Target, a PF05258 family protein from Leptospira borgpetersenii: MKEDLIPSKKIETSEFNVILSQMGITEDNLRERIFVHTLRNRWKEIVGPVFASHSEIDSIRSNRLRILVSHNAYKQELLFLQNRIIRESVRFVGKGIVRSIEISIGKLTTFYSPVLPETKEKKA

Starting minibinder: SLSSEERIALHAKKNPEHSEFIYDEMAKALVARGLKPTPKMVEVVSAIAGGDPKKFMRRYKKAKEAAQ

Predicted structure:
């Protein structure tokens, strides 16, 4: 019945936001996650294979791209590349989404088994 | 005249990677909260991710099995 097409009636924005809220997601959070996902898929293209294997995108907040790196040496190298990272991001997510980067040192989730899962909720 | 959800849906149709991501993220969100999909949730997710409610249900099932 409703399995393969957009409904003939539009979903109202208020109803859309209610349904997202029931799933624990805001519209802004969804867009942020989509942009992060897009940049994650292109991260190796943006920073190259070496830096991509020692860093990961954490989030985008207030037009700041938050990046985790495994060691301080990678932080300094990625800071040197900041303007390139910003320019390359325009190709994939558009102008104005990433205006600066913010780099923290931490354990990467891709190849790290945490001692205990961290379930801390980030502010939207 | 496009609403935010319609813009997301059009973007997902043009970018298959976003479509797949939306299905997966919504499925994971439901599983993380211990929720079963309601018909309205399925309708909304499908509308913004490319109009395939069966794909969303498959992704939900996969995510639920992986969490167990």
């Amino acid at each position: 019945m409703k399995e393969d097409l957009i409904p003939s009636k539009k979903i109202e924005t208020s109803e859309f936001n209610v349904i997202l809220s029931q799933m624990g997601i805001t519209e802004d959070n969804l867009r942020e996650r989509i942009f992060v996902h897009t940049l994650r898929n292109r991260w190796k293209e943006i920073v190259g294979p070496v830096f991509a294997s020692h860093s990961e995108i954490d989030s985008i907040r207030s037009n700041r791209l938050r990046i985790l790196v495994s060691h301080n040496a990678y932080k300094q190298e990625l800071l040197f590349l900041q303007n390139r990272i910003i320019r390359e991001s325009v190709r994939f997510v558009g102008k104005g989404i990433v205006r600066s980067i913010e780099i923290s040192i931490g354990k990467l989730t891709t190849f790290y088994s945490p001692v205990l899962p961290e379930t801390k909720e980030k502010k939207a | 005249s496009l609403s935010s959800e319609e813009r997301i849906a059009l973007h997902a149709k043009k970018n298959p990677e976003h479509s797949e991501f939306i299905y997966d993220e919504m499925a994971k969100a439901l599983v993380a909260r211990g929720l079963k999909p309601t018909p309205k949730m399925v309708e909304v997710v499908s509308a913004i991710a490319g109009g395939d409610p069966k794909k969303f249900m498959r992704r939900y099932k996969k995510a639920k099995e992986a969490a167990q």

All structures and binding outcomes described here were computed, not measured.

## Candidate 1: E6D, I8L, E25D

In the model, E6D, I8L and E25D appeared to leave the binder worse at binding the target. Originally, binder Glu6 and Glu25 formed salt bridges with target Lys10 and Arg33, respectively, and binder Ile8 lay against target Leu30. The shorter aspartates may have reached their partners less easily, but no reliable pose emerged to show this. The starting sequence remained the working design.

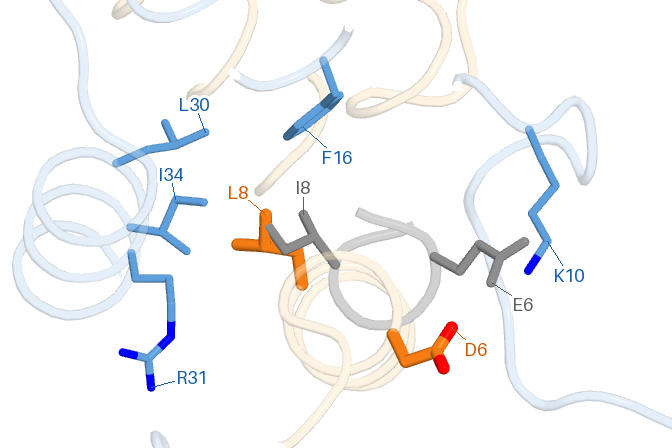
I8L and E6D with target Lys10, Phe16, Leu30, Arg31 and Ile34; old side chains are gray, new ones orange and target residues blue. Only one of the repeated predictions is pictured each time, with dashes for its possible hydrogen bonds; a bond that most other predictions lack is treated as absent in the text.

## Candidate 2: A29V

For A29V, the prediction was better binding. In the binder's second helix, Ala29 had touched target Ile25, whereas valine reached both Ile25 and Met23. Its added methyl groups probably covered this hydrophobic patch more fully. Contacts also appeared elsewhere, including one between binder Ala47 and target Ile11. A29V entered the working design.

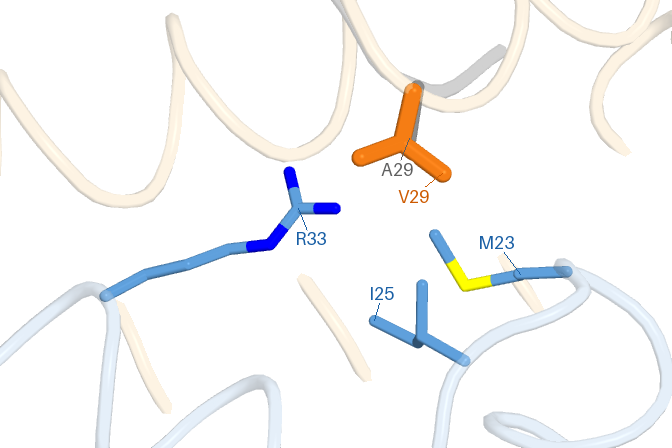
A29V with target Met23, Ile25 and Arg33.

## Candidate 3: M26L

Introducing M26L decreased the binder's predicted affinity. Binder Met26 had spanned target Met23, Ile25 and Leu30, of which leucine kept only Met23. The hydrogen bond from binder Arg33 to the target Met23 backbone also disappeared. In this background, branched leucine apparently fitted less well than flexible methionine, and it was set aside.

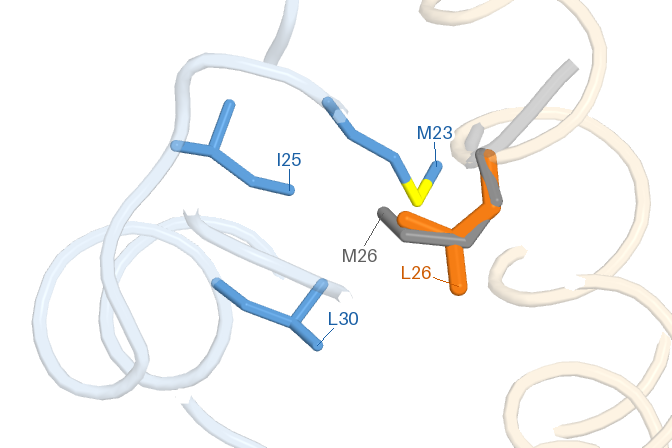
M26L with target Met23, Ile25 and Leu30.

## Candidate 4: E5W, F21T

The E5W and F21T variant showed poorer computed binding. Tryptophan preserved binder Glu5's packing against target Thr13 and Phe16 but lost its hydrogen bonds to Thr13. Binder Phe21 had covered target Arg33, Ile34 and His37, while the smaller threonine reached only His37. The binder also shifted on the target. Either loss could have mattered, and neither replacement was kept.

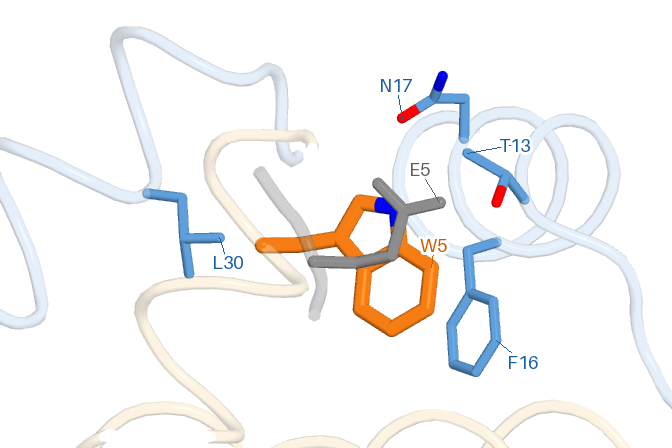
E5W with target Thr13, Phe16, Asn17 and Leu30, the old binder superimposed on the new pose.

## Candidate 5: S4I, E6R, E43Y

Predicted affinity after S4I, E6R and E43Y was greatly reduced. Isoleucine lacked the hydroxyl with which binder Ser4 could hydrogen-bond to target Glu27, and arginine reversed the charge that had paired binder Glu6 with target Lys10. Binder Glu43 had only grazed target Ile11. The candidate could not be placed reliably, leaving the cause uncertain, and was dropped.

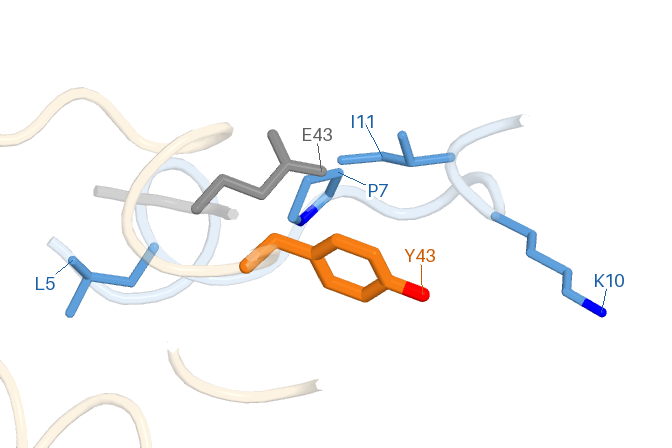
E43Y with target Leu5, Pro7, Lys10 and Ile11.

## Candidate 6: S4Q, K54D

With S4Q and K54D, the modelled binder appeared to bind less tightly. Glutamine still touched target Glu27 but lost binder Ser4's hydrogen bond to it, suggesting that a short donor suited this site. Neighbouring binder Glu5 lost some of its contact with target Thr13. Binder position 54 made no consistent target contact with either side chain, though its charge reversal may have contributed. The working design was unchanged.

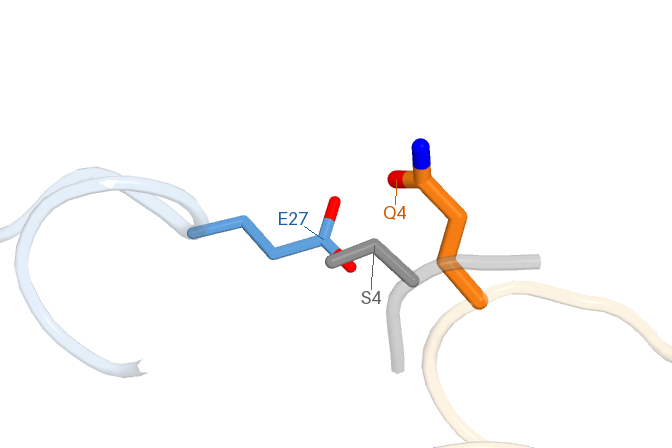
S4Q with target Glu27, the old binder superimposed on the new pose.

## Candidate 7: I22V, V29T

In the model, I22V and V29T appeared to weaken binding. Binder position 22 stayed against target Ile34. Binder Val29 had rested on target Met23 and Ile25, but threonine only skimmed target Met23 and Arg33, perhaps because its hydroxyl suited the nonpolar patch poorly. The pose moved, and binder Ser4 and Glu5 lost their hydrogen bonds to the target. Both replacements were discarded.

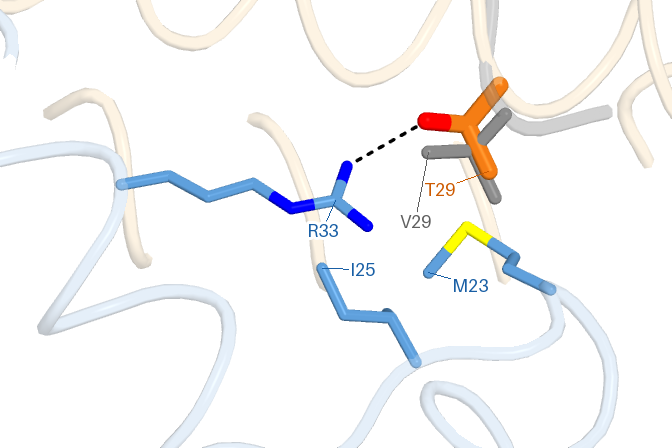
V29T with target Met23, Ile25 and Arg33.

## Candidate 8: E6D, R33M

For E6D with R33M, the prediction was far worse binding. Binder Arg33 had lain along target Met23 and Gly24, making a hydrogen bond to the Met23 backbone that a methionine side chain could not donate. E6D shortened the partner of target Lys10. With no dependable pose, these explanations remained tentative, and the pair was left behind.

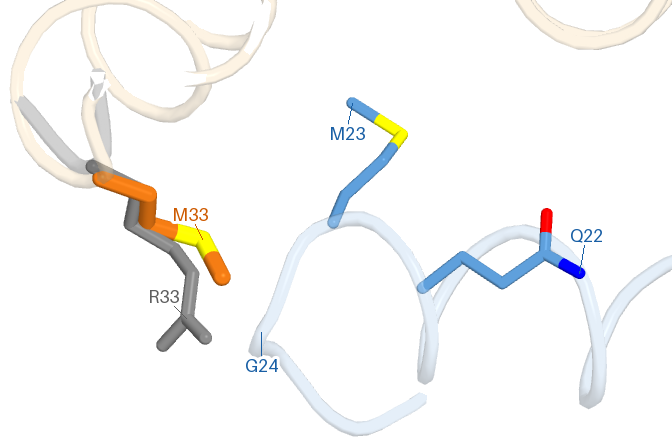
R33M with target Gln22, Met23 and Gly24, the variant superimposed on the earlier pose.

## Candidate 9: V42A

Introducing V42A lowered predicted affinity. Neither side chain at this third-helix position consistently touched the target, yet binder Glu5 lost contacts with target Thr13, and binder Val29 parted from target Met23. The effect was presumably indirect, perhaps through the binder's internal packing. The working design kept valine.

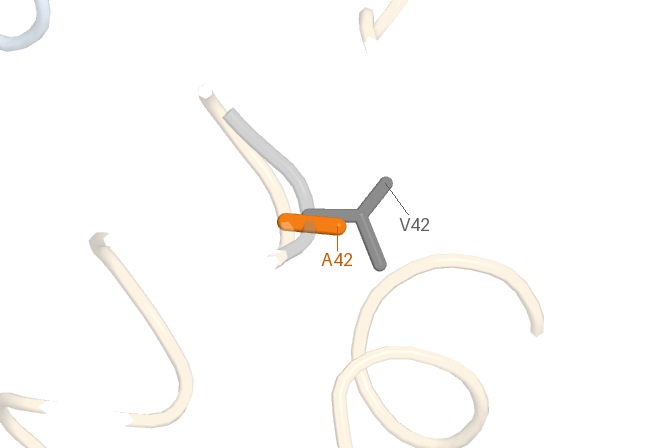
V42A, with no target residue near enough to draw.

## Candidate 10: E5F, M26V

The E5F and M26V variant showed much poorer predicted binding. Phenylalanine could not reproduce binder Glu5's hydrogen bonds to target Thr13, and valine was probably too short to follow binder Met26 across target Met23, Ile25 and Leu30. No trustworthy pose was available to check either inference, and the candidate was dropped.

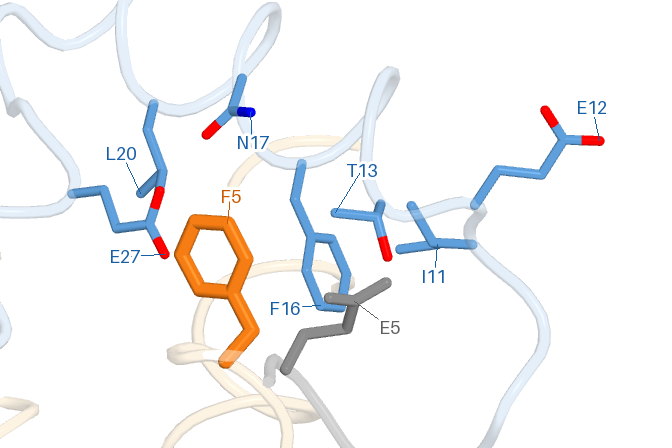
E5F with target residues including Ile11, Thr13, Phe16 and Glu27.

## Candidate 11: E43H

Computed affinity after E43H fell sharply. Histidine settled against target Ile11, which binder Glu43 had scarcely reached, but binder Glu5 lost its hydrogen bonds and packing with target Thr13. The local gain seemed to carry a larger cost elsewhere, and Glu43 stayed.

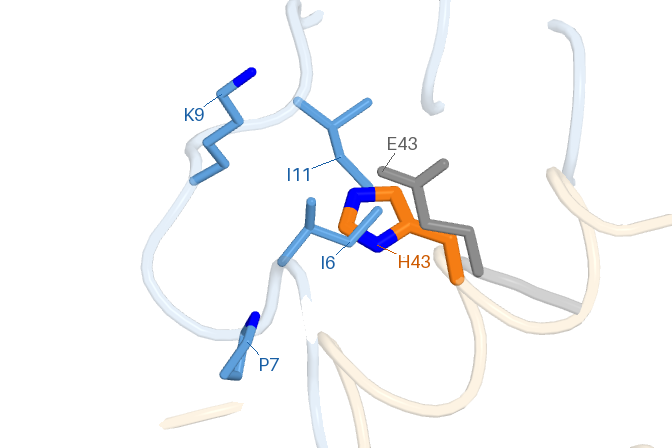
E43H with target Ile6, Pro7, Lys9 and Ile11.

## Candidate 12: E5H, H18A

With E5H and H18A, the binder was predicted to bind far more tightly. Binder Glu5 had hydrogen-bonded to target Thr13 but sat near the like charge of target Glu27. Histidine bonded instead to the target Ile11 backbone and nestled against Ile11, Thr13 and Phe16, plausibly relieving repulsion while keeping a polar anchor. Binder position 18 made only marginal contact before and after.

Elsewhere, binder Arg7 gained a hydrogen bond to the target Lys95 backbone, and binder His11 engaged target Phe35 and Thr38. Both replacements joined the working design, their separate contributions unresolved.

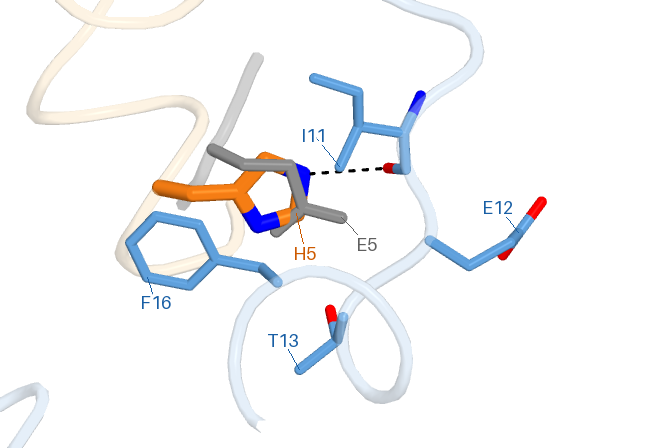
E5H with target Ile11, Glu12, Thr13 and Phe16.

## Candidate 13: R7N, I22V, R33K

In the model, R7N, I22V and R33K appeared to make a poorer binder. Binder Asn7 and Lys33 lost the arginines' hydrogen bonds to the target backbone at Lys95 and Met23, respectively, although the lysine still touched target Met23 and Gly24. Binder Val22 preserved the contact with target Ile34. Arginine's reach and multiple donors may have mattered, and none of the three was kept.

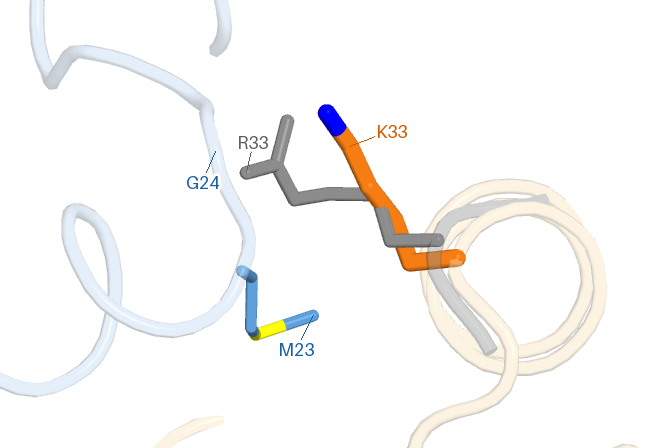
R33K with target Met23 and Gly24.

## Candidate 14: M26L, V42A, A47V

For M26L, V42A and A47V, the prediction was better binding. This time binder Leu26 retained methionine's contacts with target Met23, Ile25 and Leu30. Binder position 42 still lacked a steady target partner, and Val47 merely brushed target Lys9 and Ile11, where alanine had brushed Ile11. Target Met23 gained contact with binder Phe56 but lost its contact with binder Val45 and its hydrogen bond from binder Arg33.

M26L and V42A had each been unfavourable alone in an earlier background, so their effects apparently depended on context. The contacts did not clearly explain the gain. All three replacements were carried forward.

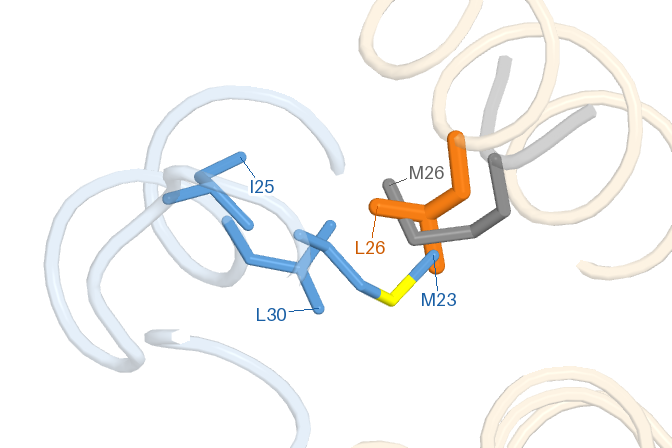
M26L with target Met23, Ile25 and Leu30.

## Candidate 15: E25I, L30F

Introducing E25I and L30F greatly decreased predicted affinity. Isoleucine still lay against target Arg33 but could not form binder Glu25's salt bridge. Binder Phe30 touched target Met23 as leucine had, while binder Phe56 lost that contact and binder Leu26 lost target Ile25. Lost charge pairing, crowding by the ring or both could have been responsible. Neither replacement was retained.

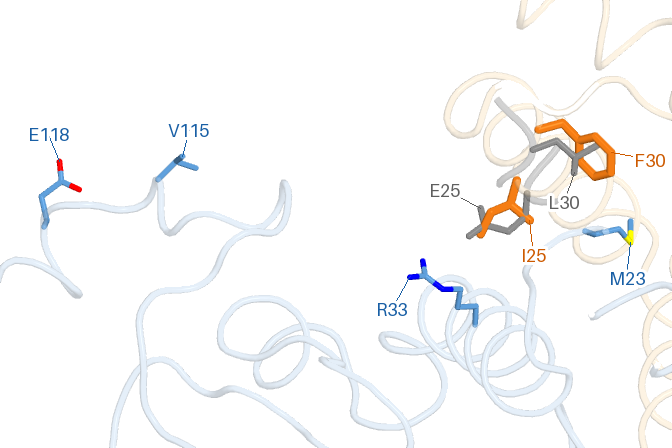
E25I and L30F with target Met23, Arg33, Val115 and Glu118.

## Candidate 16: I22V, L30Y

The I22V and L30Y variant showed far poorer modelled binding. The two positions kept their respective target partners, Ile34 and Met23. Despite some gains elsewhere, binder Leu26 lost target Ile25 and Leu30, and binder Glu25 lost its packing against target Arg33. An aromatic ring at binder position 30 may again have disturbed its neighbours, though it was never tested alone. The working design stood.

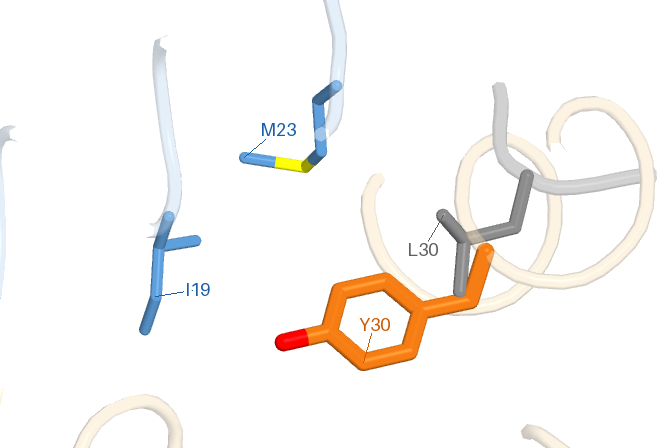
L30Y with target Ile19 and Met23.

## The resulting design

Candidate 14 was the best overall, carrying E5H, H18A, M26L, A29V, V42A and A47V. It was predicted to bind far better than the start, with a confidently modelled interface.

Final sequence: SLSSHERIALHAKKNPEASEFIYDELAKVLVARGLKPTPKMAEVVSVIAGGDPKKFMRRYKKAKEAAQ

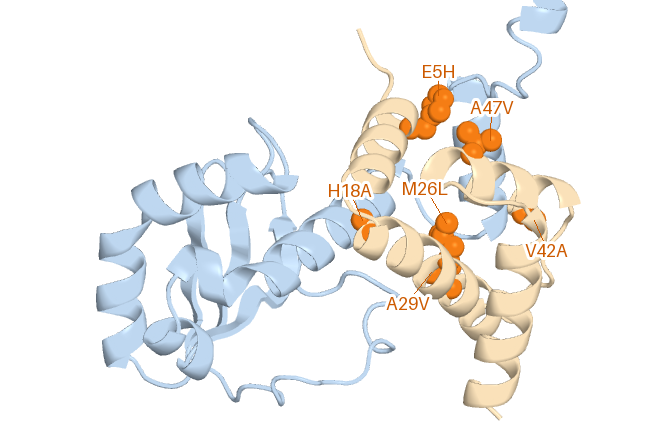
The final complex, with the target pale blue, the binder pale orange and side chains changed from the start as orange spheres.

The predictions favoured a nonpolar centre. Binder Leu26 and Leu30 met the target patch around Met23, binder Phe21 and Ile22 covered target Ile34, and binder Met41, Val44 and Ile48, never varied, lined the surface around target Phe16 and Ile19. Valine was preferred to alanine at binder position 29, although its direct contacts did not persist.

Around that centre, the favoured designs kept matched polar groups: a short donor at binder position 4 for target Glu27, histidines at 5 and 11 for the target Ile11 backbone and Thr38, glutamate at 25 for target Arg33, and lysine at 40 for target Glu15.

Mostly on the evidence of combined replacements, the predictions argued against large hydrophobic rings at binder position 5, aromatic rings at 30 and 43, and shortening binder Glu6, Arg7, Phe21, Ile22 or Arg33. They favoured added packing only where the binder's hold on the rest of the site largely survived.